Mutational analysis of a minibinder against a phosphotyrosine protein phosphatase domain

The target was a phosphotyrosine protein phosphatase I domain-containing protein from Enterococcaceae.

Target sequence: MKILMICQGNICRSPSAEYLLRKMLREEKLETITIESAGLLKQTDGRVIHPKIAKWLKWYGCDAHRHHATFITHKNLAEYSYIFAMDRSIEQKLRIKYAKDFQDNIYLFGEITGSKKQLDIADPMKTKRFLVTTRKINQLCRLWTSYFMEEPE

Starting minibinder sequence: MSEERRRRIARARELAYNAAMRALSVIEELAILAPENRAEIERIYFEVEGLYSRINDIISRLEAES

Backbone model:
Amino acid sequence: MKILMICQGNICRSPSAEYLLRKMLREEKLETITIESAGLLKQTDGRVIHPKIAKWLKWYGCDAHRHHATFITHKNLAEYSYIFAMDRSIEQKLRIKYAKDFQDNIYLFGEITGSKKQLDIADPMKTKRFLVTTRKINQLCRLWTSYFMEEPE
Amino acid sequence: MSEERRRRIARARELAYNAAMRALSVIEELAILAPENRAEIERIYFEVEGLYSRINDIISRLEAES
């Protein structure tokens, strides 16, 4: 099973979710689940993780210094069982443009909460709130980890 | 000495993390209790983020030296 995390630039939200979920699944012995991330902005392709995000990820035991942003067209979307959008705007762009043939594999990362008010993860490049963004993603990763523990392959 | 120093650095990181998470919880409660103070609460958040970023920088430097 392969999972793909999608945000705008692939330098804040989606690499946070990638690294945090990968760590949690490995801790639960679900290391056969592969996790990657990509972005919808060609302009950020090849960039390293945002330094403030890298700093907060270290608190969670994640070292993301090797992360490089990848524009979504570099991914073979047929490989992924789950394509997680960090917010509804990204989900819509995926459904309309980038992942038209994979509608049934697209999910909102925040949908695991069951709350319509908490579907979106705010873009920290706009809010400048890097600490709460990583905290929120960590909480969501815990919920998805529990989901994947109960959903055998 | 080196092992004890490493244990103390790890303890400092754990203490800083727990303190930051508790500070965020206070900020969240204040946002619920005092929506009229939203601008002040937002300023407090950025002060907290900046404080723990500086603390984390010191701890990271110590970890790199050990």
């Amino acid at each position: 099973m392969k999972i793909l995390m999608i945000c705008q630039g692939n330098i804040c939200r989606s690499p946070s979710a990638e690294y945090l979920l990968r760590k949690m699944l490995r801790e639960e012995k679900l290391e056969t689940i592969t996790i990657e991330s990509a972005g919808l902005l060609k302009q950020t392709d090849g960039r390293v993780i945002h330094p403030k995000i890298a700093k907060w990820l270290k608190w969670y035991g994640c070292d993301a210094h090797r992360h490089h942003a990848t524009f979504i067209t570099h991914k073979n979307l047929a490989e992924y069982s789950y394509i997680f959008a960090m917010d509804r705007s990204i989900e819509q762009k995926l459904r309309i443009k980038y992942a038209k043939d994979f509608q049934d594999n697209i999910y909102l990362f925040g949908e695991i909460t069951g709350s319509k008010k908490q579907l979106d993860i705010a873009d920290p490049m706009k809010t400048k709130r890097f600490l709460v963004t990583t905290r929120k993603i960590n909480q969501l990763c815990r919920l998805w980890t529990s989901y994947f523990m109960e959903e055998p392959e | 000495m080196s092992e004890e120093r490493r244990r103390r650095i790890a303890r400092a990181r754990e203490l800083a993390y727990n303190a930051a998470m508790r500070a965020l919880s206070v900020i969240e409660e204040l946002a619920i209790l005092a929506p009229e103070n939203r601008a002040e609460i937002e300023r407090i958040y950025f002060e907290v983020e900046g404080l723990y970023s500086r603390i984390n920088d010191i701890i990271s430097r110590l970890e790199a030296e050990s």

All structures and outcomes came from computational prediction and scoring of the interface, and none was confirmed by experiment.

The first variant combined F46Y and E49K. Binder F46 had rested against target K128 and R129, while E49 had touched W56 and L131 and hydrogen-bonded to the F130 backbone. The variant ranked far lower than the starting design and could not be placed reliably on the target. Lysine may have been repelled by the basic K128 and R129 loop, although neither mutation was tested alone.

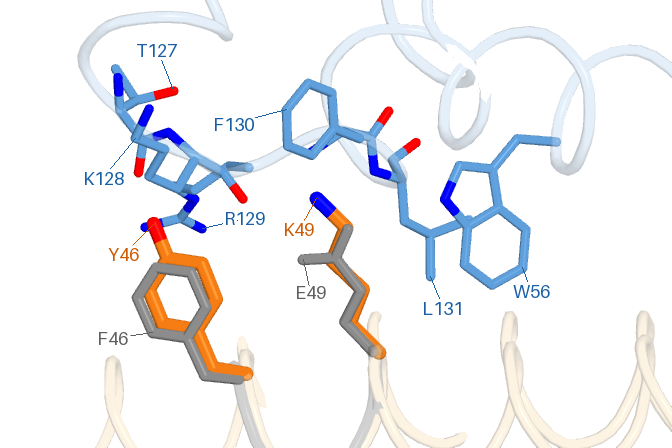
E49K and F46Y overlaid on the starting pose, with old side chains gray, new ones orange and target residues, including W56, K128 and R129, blue. Dashes in these pictures mark polar contacts in a single prediction; the discussion ignores those that don't recur across predictions.

E28Q and Y52R came next, altering a salt bridge to target R135 and a ring that lay against target W56 and W59. The pair was predicted to be strongly deleterious. No dependable binding mode emerged, plausibly because charge pairing and aromatic packing were given up together.

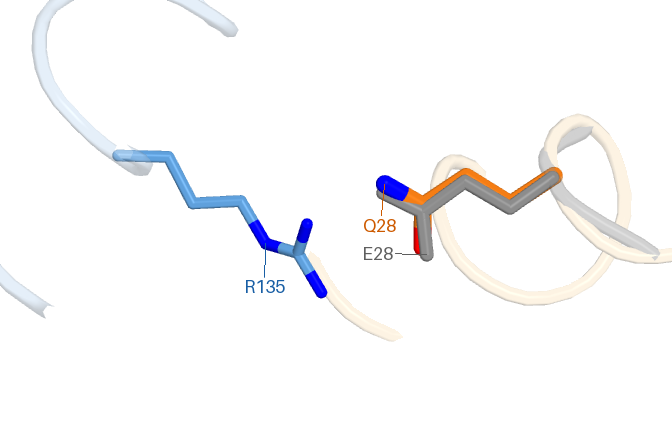
E28Q on the starting pose, beside target R135.

The third variant carried E49V, Y52E and N56E. Binder E49 and Y52 had both contacted target W56, and N56 had hydrogen-bonded to W59 and the K55 backbone. It was far inferior by the score, and its placement was uncertain. Carboxylates probably suited the tryptophan surface poorly, and a valine side chain could not hydrogen-bond to the loop.

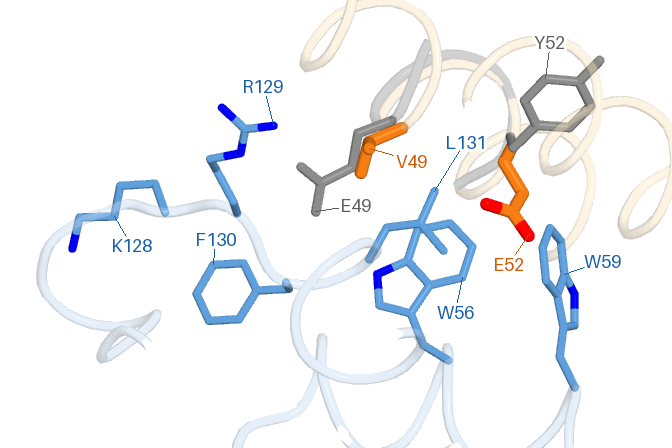
E49V and Y52E on the starting pose, near target W56, W59 and F130.

A16R changed an alanine that only grazed target W59, and the accompanying F46I changed the ring lying on K128 and R129. This variant also ranked far lower. Without a trustworthy complex, crowding by arginine could not be distinguished from a poor fit of isoleucine.

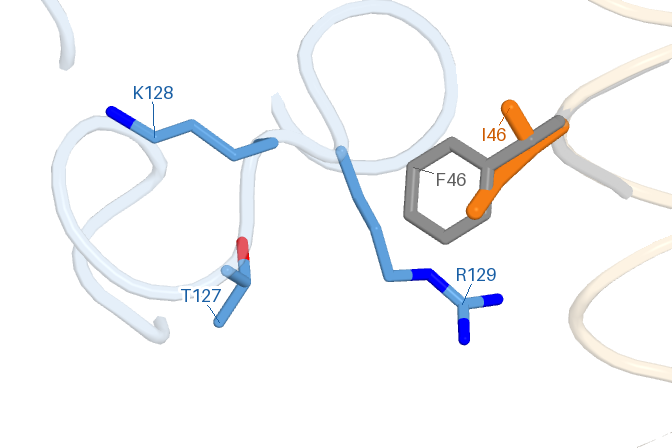
F46I on the starting pose, near target T127, K128 and R129.

A16L and A20T enlarged two binder alanines facing target W59, while E49R replaced the glutamate bonded to the F130 backbone. The combination was predicted to be strongly deleterious and gave no settled geometry. A positive charge beside the basic loop was again a possible cause, as was added bulk against W59.

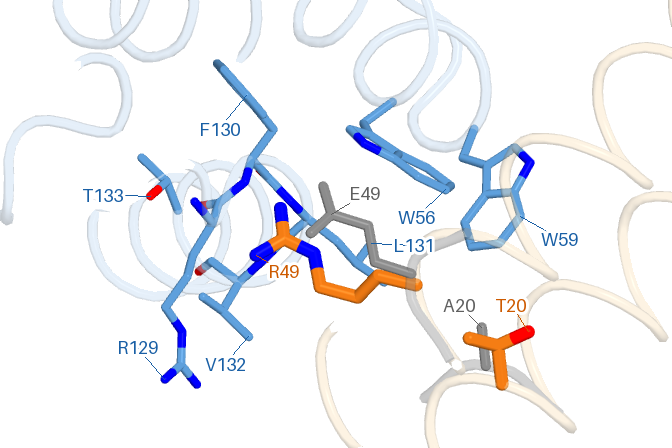
E49R and A20T on the starting pose, near target W59, R129 and F130.

In the sixth variant, E28D shortened the partner of target R135, and E49I removed the carboxylate that met the F130 backbone. The result ranked far below the start, with no reliable orientation. Like valine, isoleucine offered no hydrogen-bond acceptor, which position 49 may have needed.

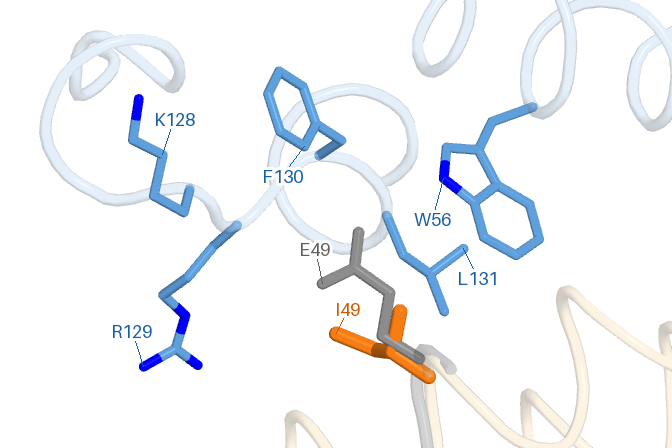
E49I on the starting pose, near target W56, F130 and L131.

A20G was then paired with Y45F. Binder A20 had touched target W59, and Y45 had lain against R129 and V132 while hydrogen-bonding to the backbone of L131 and V132. By the score the pair was far inferior, and the complex was poorly defined. Loss of the tyrosine hydroxyl or weakening of the first helix by glycine could each have contributed.

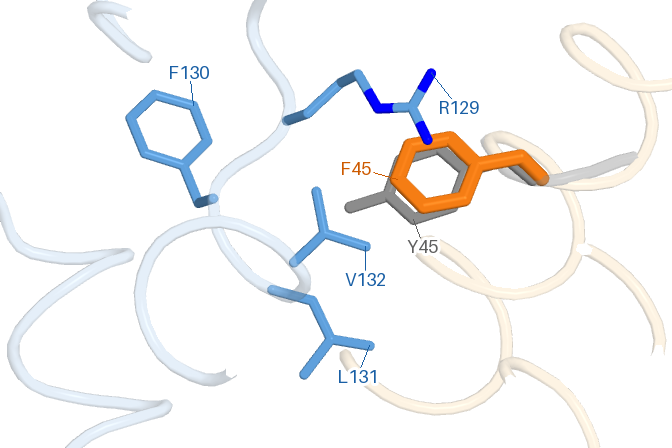
Y45F on the starting pose, near target R129, L131 and V132.

Y45Q and Y52H exchanged two binder tyrosines, the first in contact with target R129, L131 and V132 and the second with W56 and W59. The variant ranked lower, though the drop was less severe than the earlier ones. Its placement remained doubtful, and the smaller polar side chains presumably covered less of either surface.

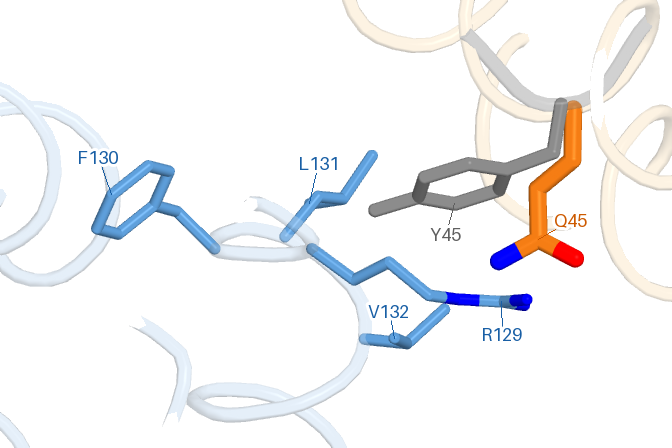
Y45Q on the starting pose, near target R129, L131 and V132.

Y17F and N56A were introduced into the still unchanged starting design. Binder Y17 had leaned on target W59 and Y60, and N56 had hydrogen-bonded to W59 and the K55 backbone. This variant ranked higher and became the working design. F17 kept both aromatic neighbors, and A56 stayed against W59 without the hydrogen bonds. Elsewhere, binder R13, L24 and Y52 lost contact with target W59, V132 and W56, respectively. The contacts alone did not explain the gain, but less polar side chains may have suited the aromatic patch.

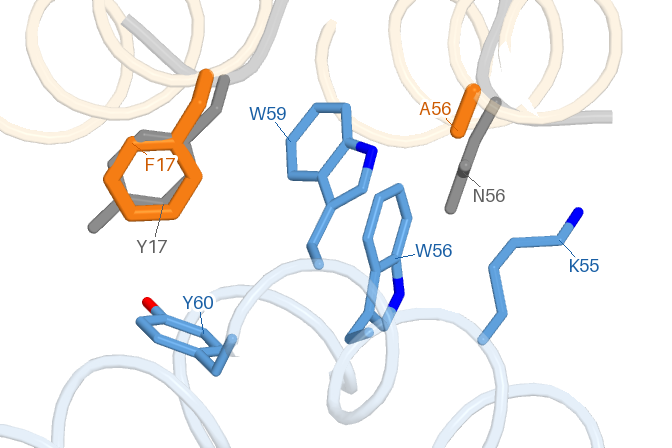
N56A and Y17F with target K55, W56, W59 and Y60.

On this background, Y45R and E49N altered two residues that hydrogen-bonded to the target backbone, Y45 at L131 and V132 and E49 at F130 and L131. Together they were predicted to be strongly deleterious. No credible arrangement was obtained, perhaps because arginine brought a positive charge close to target R129.

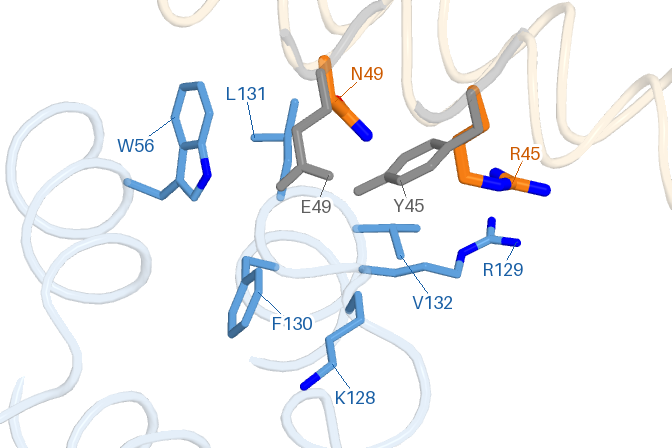
E49N and Y45R on the working design's pose, near target R129, F130, L131 and V132.

Another variant joined M21Q, E28D and Y45R. Binder M21 and E28 had both engaged target R135, and Y45 had covered R129 and V132. It ranked far lower than the working design and lacked a well-defined position. Y45R, shared with the preceding variant, was a reasonable but unproven suspect.

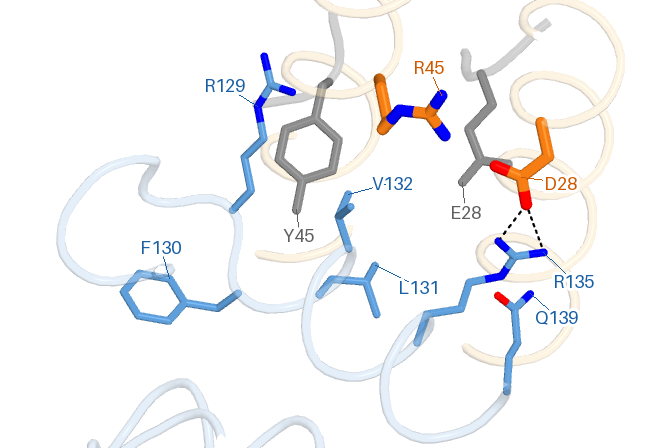
Y45R and E28D with target R129, V132, R135 and Q139.

E28D was next combined with S60D. Binder E28 had formed a salt bridge with target R135, whereas S60 had no consistent partner. The pair was predicted to be beneficial, and both mutations entered the working design. D28 preserved the bridge, and D60 and binder E63 each formed one with target K58. Binder R13 and L24 regained target W59 and V132, while S25 lost a hydrogen bond to R135. The added charge pairing was the likeliest benefit, and the earlier losses involving E28D probably owed more to its companions.

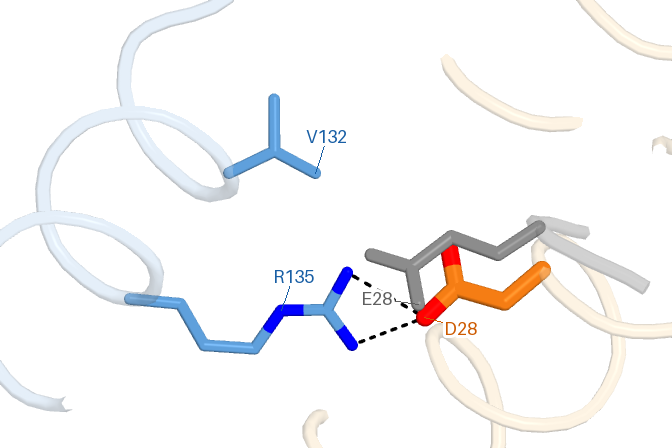
E28D with target V132 and R135.

M21Q and E49N followed, replacing a methionine that lay along target R135 and the glutamate bonded to the backbone of F130 and L131. The variant was far inferior by the score. Nevertheless, Q21 hydrogen-bonded to target Y60 and R135, and N49 to the backbone of K128, F130, L131 and V132, while binder A20 and L24 lost their packing against W59 and V132. These contacts did not readily explain the drop, although burying a polar amide in place of methionine may have been costly.

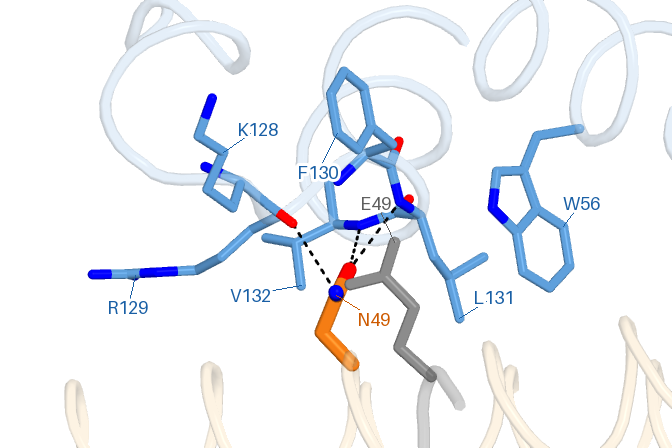
E49N with target W56 and K128 through V132.

M21Q, Y45R and E49N were also tried together, changing the packing against target R135 and both side chains bonded to the backbone from F130 to V132. This variant ranked far lower. Q21 and N49 made the same contacts as in the preceding variant. R45 still touched target V132 but lacked the tyrosine's hydrogen bonds and sat near R129, consistent with charge repulsion.

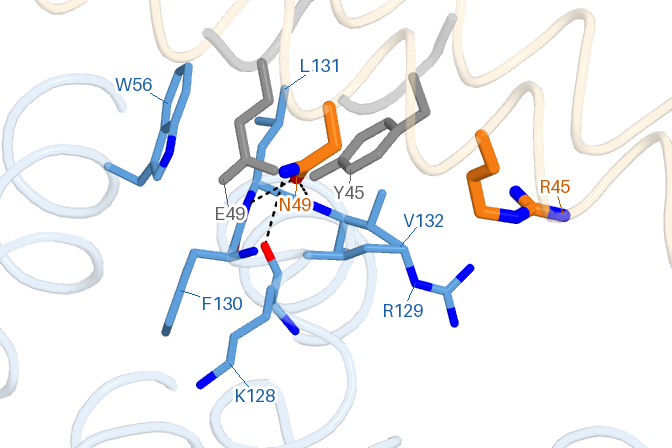
E49N and Y45R with target W56 and K128 through V132.

L24V shortened a binder leucine nestled among target L131, V132 and R135, and Y45R replaced the tyrosine on R129 and V132. The prediction was strongly deleterious, with no dependable docking geometry. Every variant containing R45 had fared badly, although the shorter reach and lower helix propensity of valine could also have mattered.

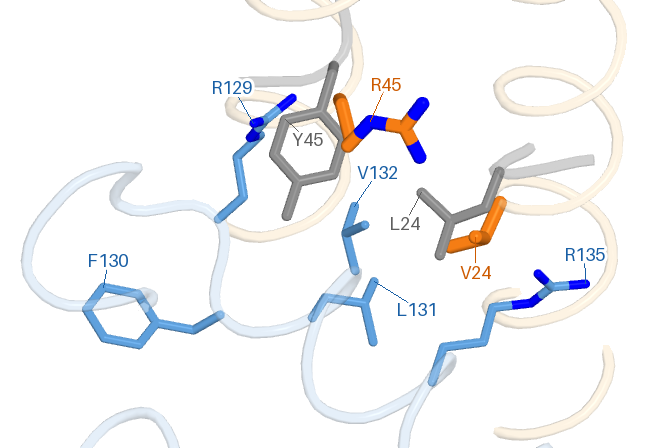
Y45R and L24V with target R129, L131, V132 and R135.

F46S, E49N and S53D all lay on the binder's second helix. F46 had contacted target K128 and R129, E49 had bonded to the backbone of F130 and L131, and S53 had hydrogen-bonded to K55 and touched W56. The variant was superior by the score, and all three mutations were kept. S46 hydrogen-bonded to target R129. N49 bonded to the backbone of F130, L131 and V132 and fitted against R129, L131 and V132, while D53 formed a salt bridge with K55 and a hydrogen bond with W56. E49N had previously appeared only with M21Q or Y45R, so either those mutations caused the losses or asparagine depended on its new neighbors.

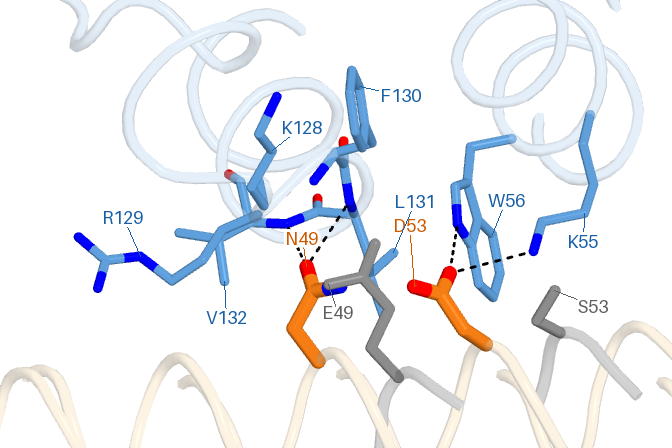
E49N and S53D with target K55, W56 and K128 through V132.

This last variant was the best overall. Carrying Y17F, E28D, F46S, E49N, S53D, N56A and S60D, it ranked far higher than the starting design, and its interface was predicted with confidence.

Final sequence: MSEERRRRIARARELAFNAAMRALSVIDELAILAPENRAEIERIYSEVNGLYDRIADIIDRLEAES

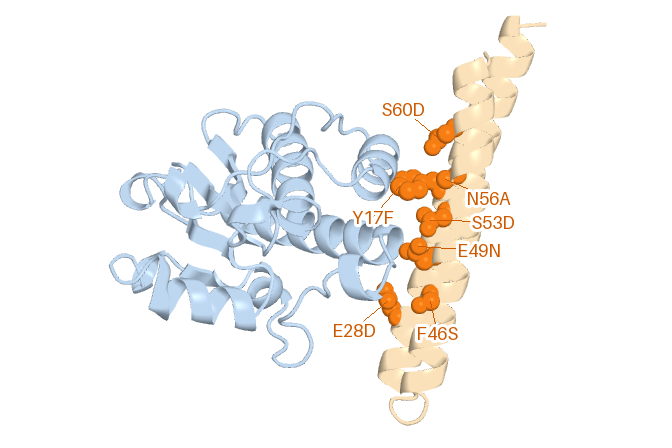
The final complex, with the target pale blue, the binder pale orange and side chains that differ from the start shown as orange spheres.

Overall, the predictions favored nonpolar side chains over target W56, W59 and Y60, supplied by binder A16, F17, A56 and I59, with M21 and L24 extending the packing to R135 and L131. Along target R129 to V132, they favored tyrosine at binder position 45 and a side chain able to hydrogen-bond to the backbone at 49, either glutamate or, alongside S46 and D53, asparagine. Acidic residues suited the basic rim, where binder D28 paired with target R135, E42 with R129, and D53 and D57 with K55. D60 first paired with K58 but finally contacted W59. The predictions disfavored variants with basic or aliphatic residues at 49, glutamine at 21, or replacements of Y45 or Y52, as well as those altering A16, A20 or L24. Because every variant carried several mutations, these preferences remained inferences from combinations.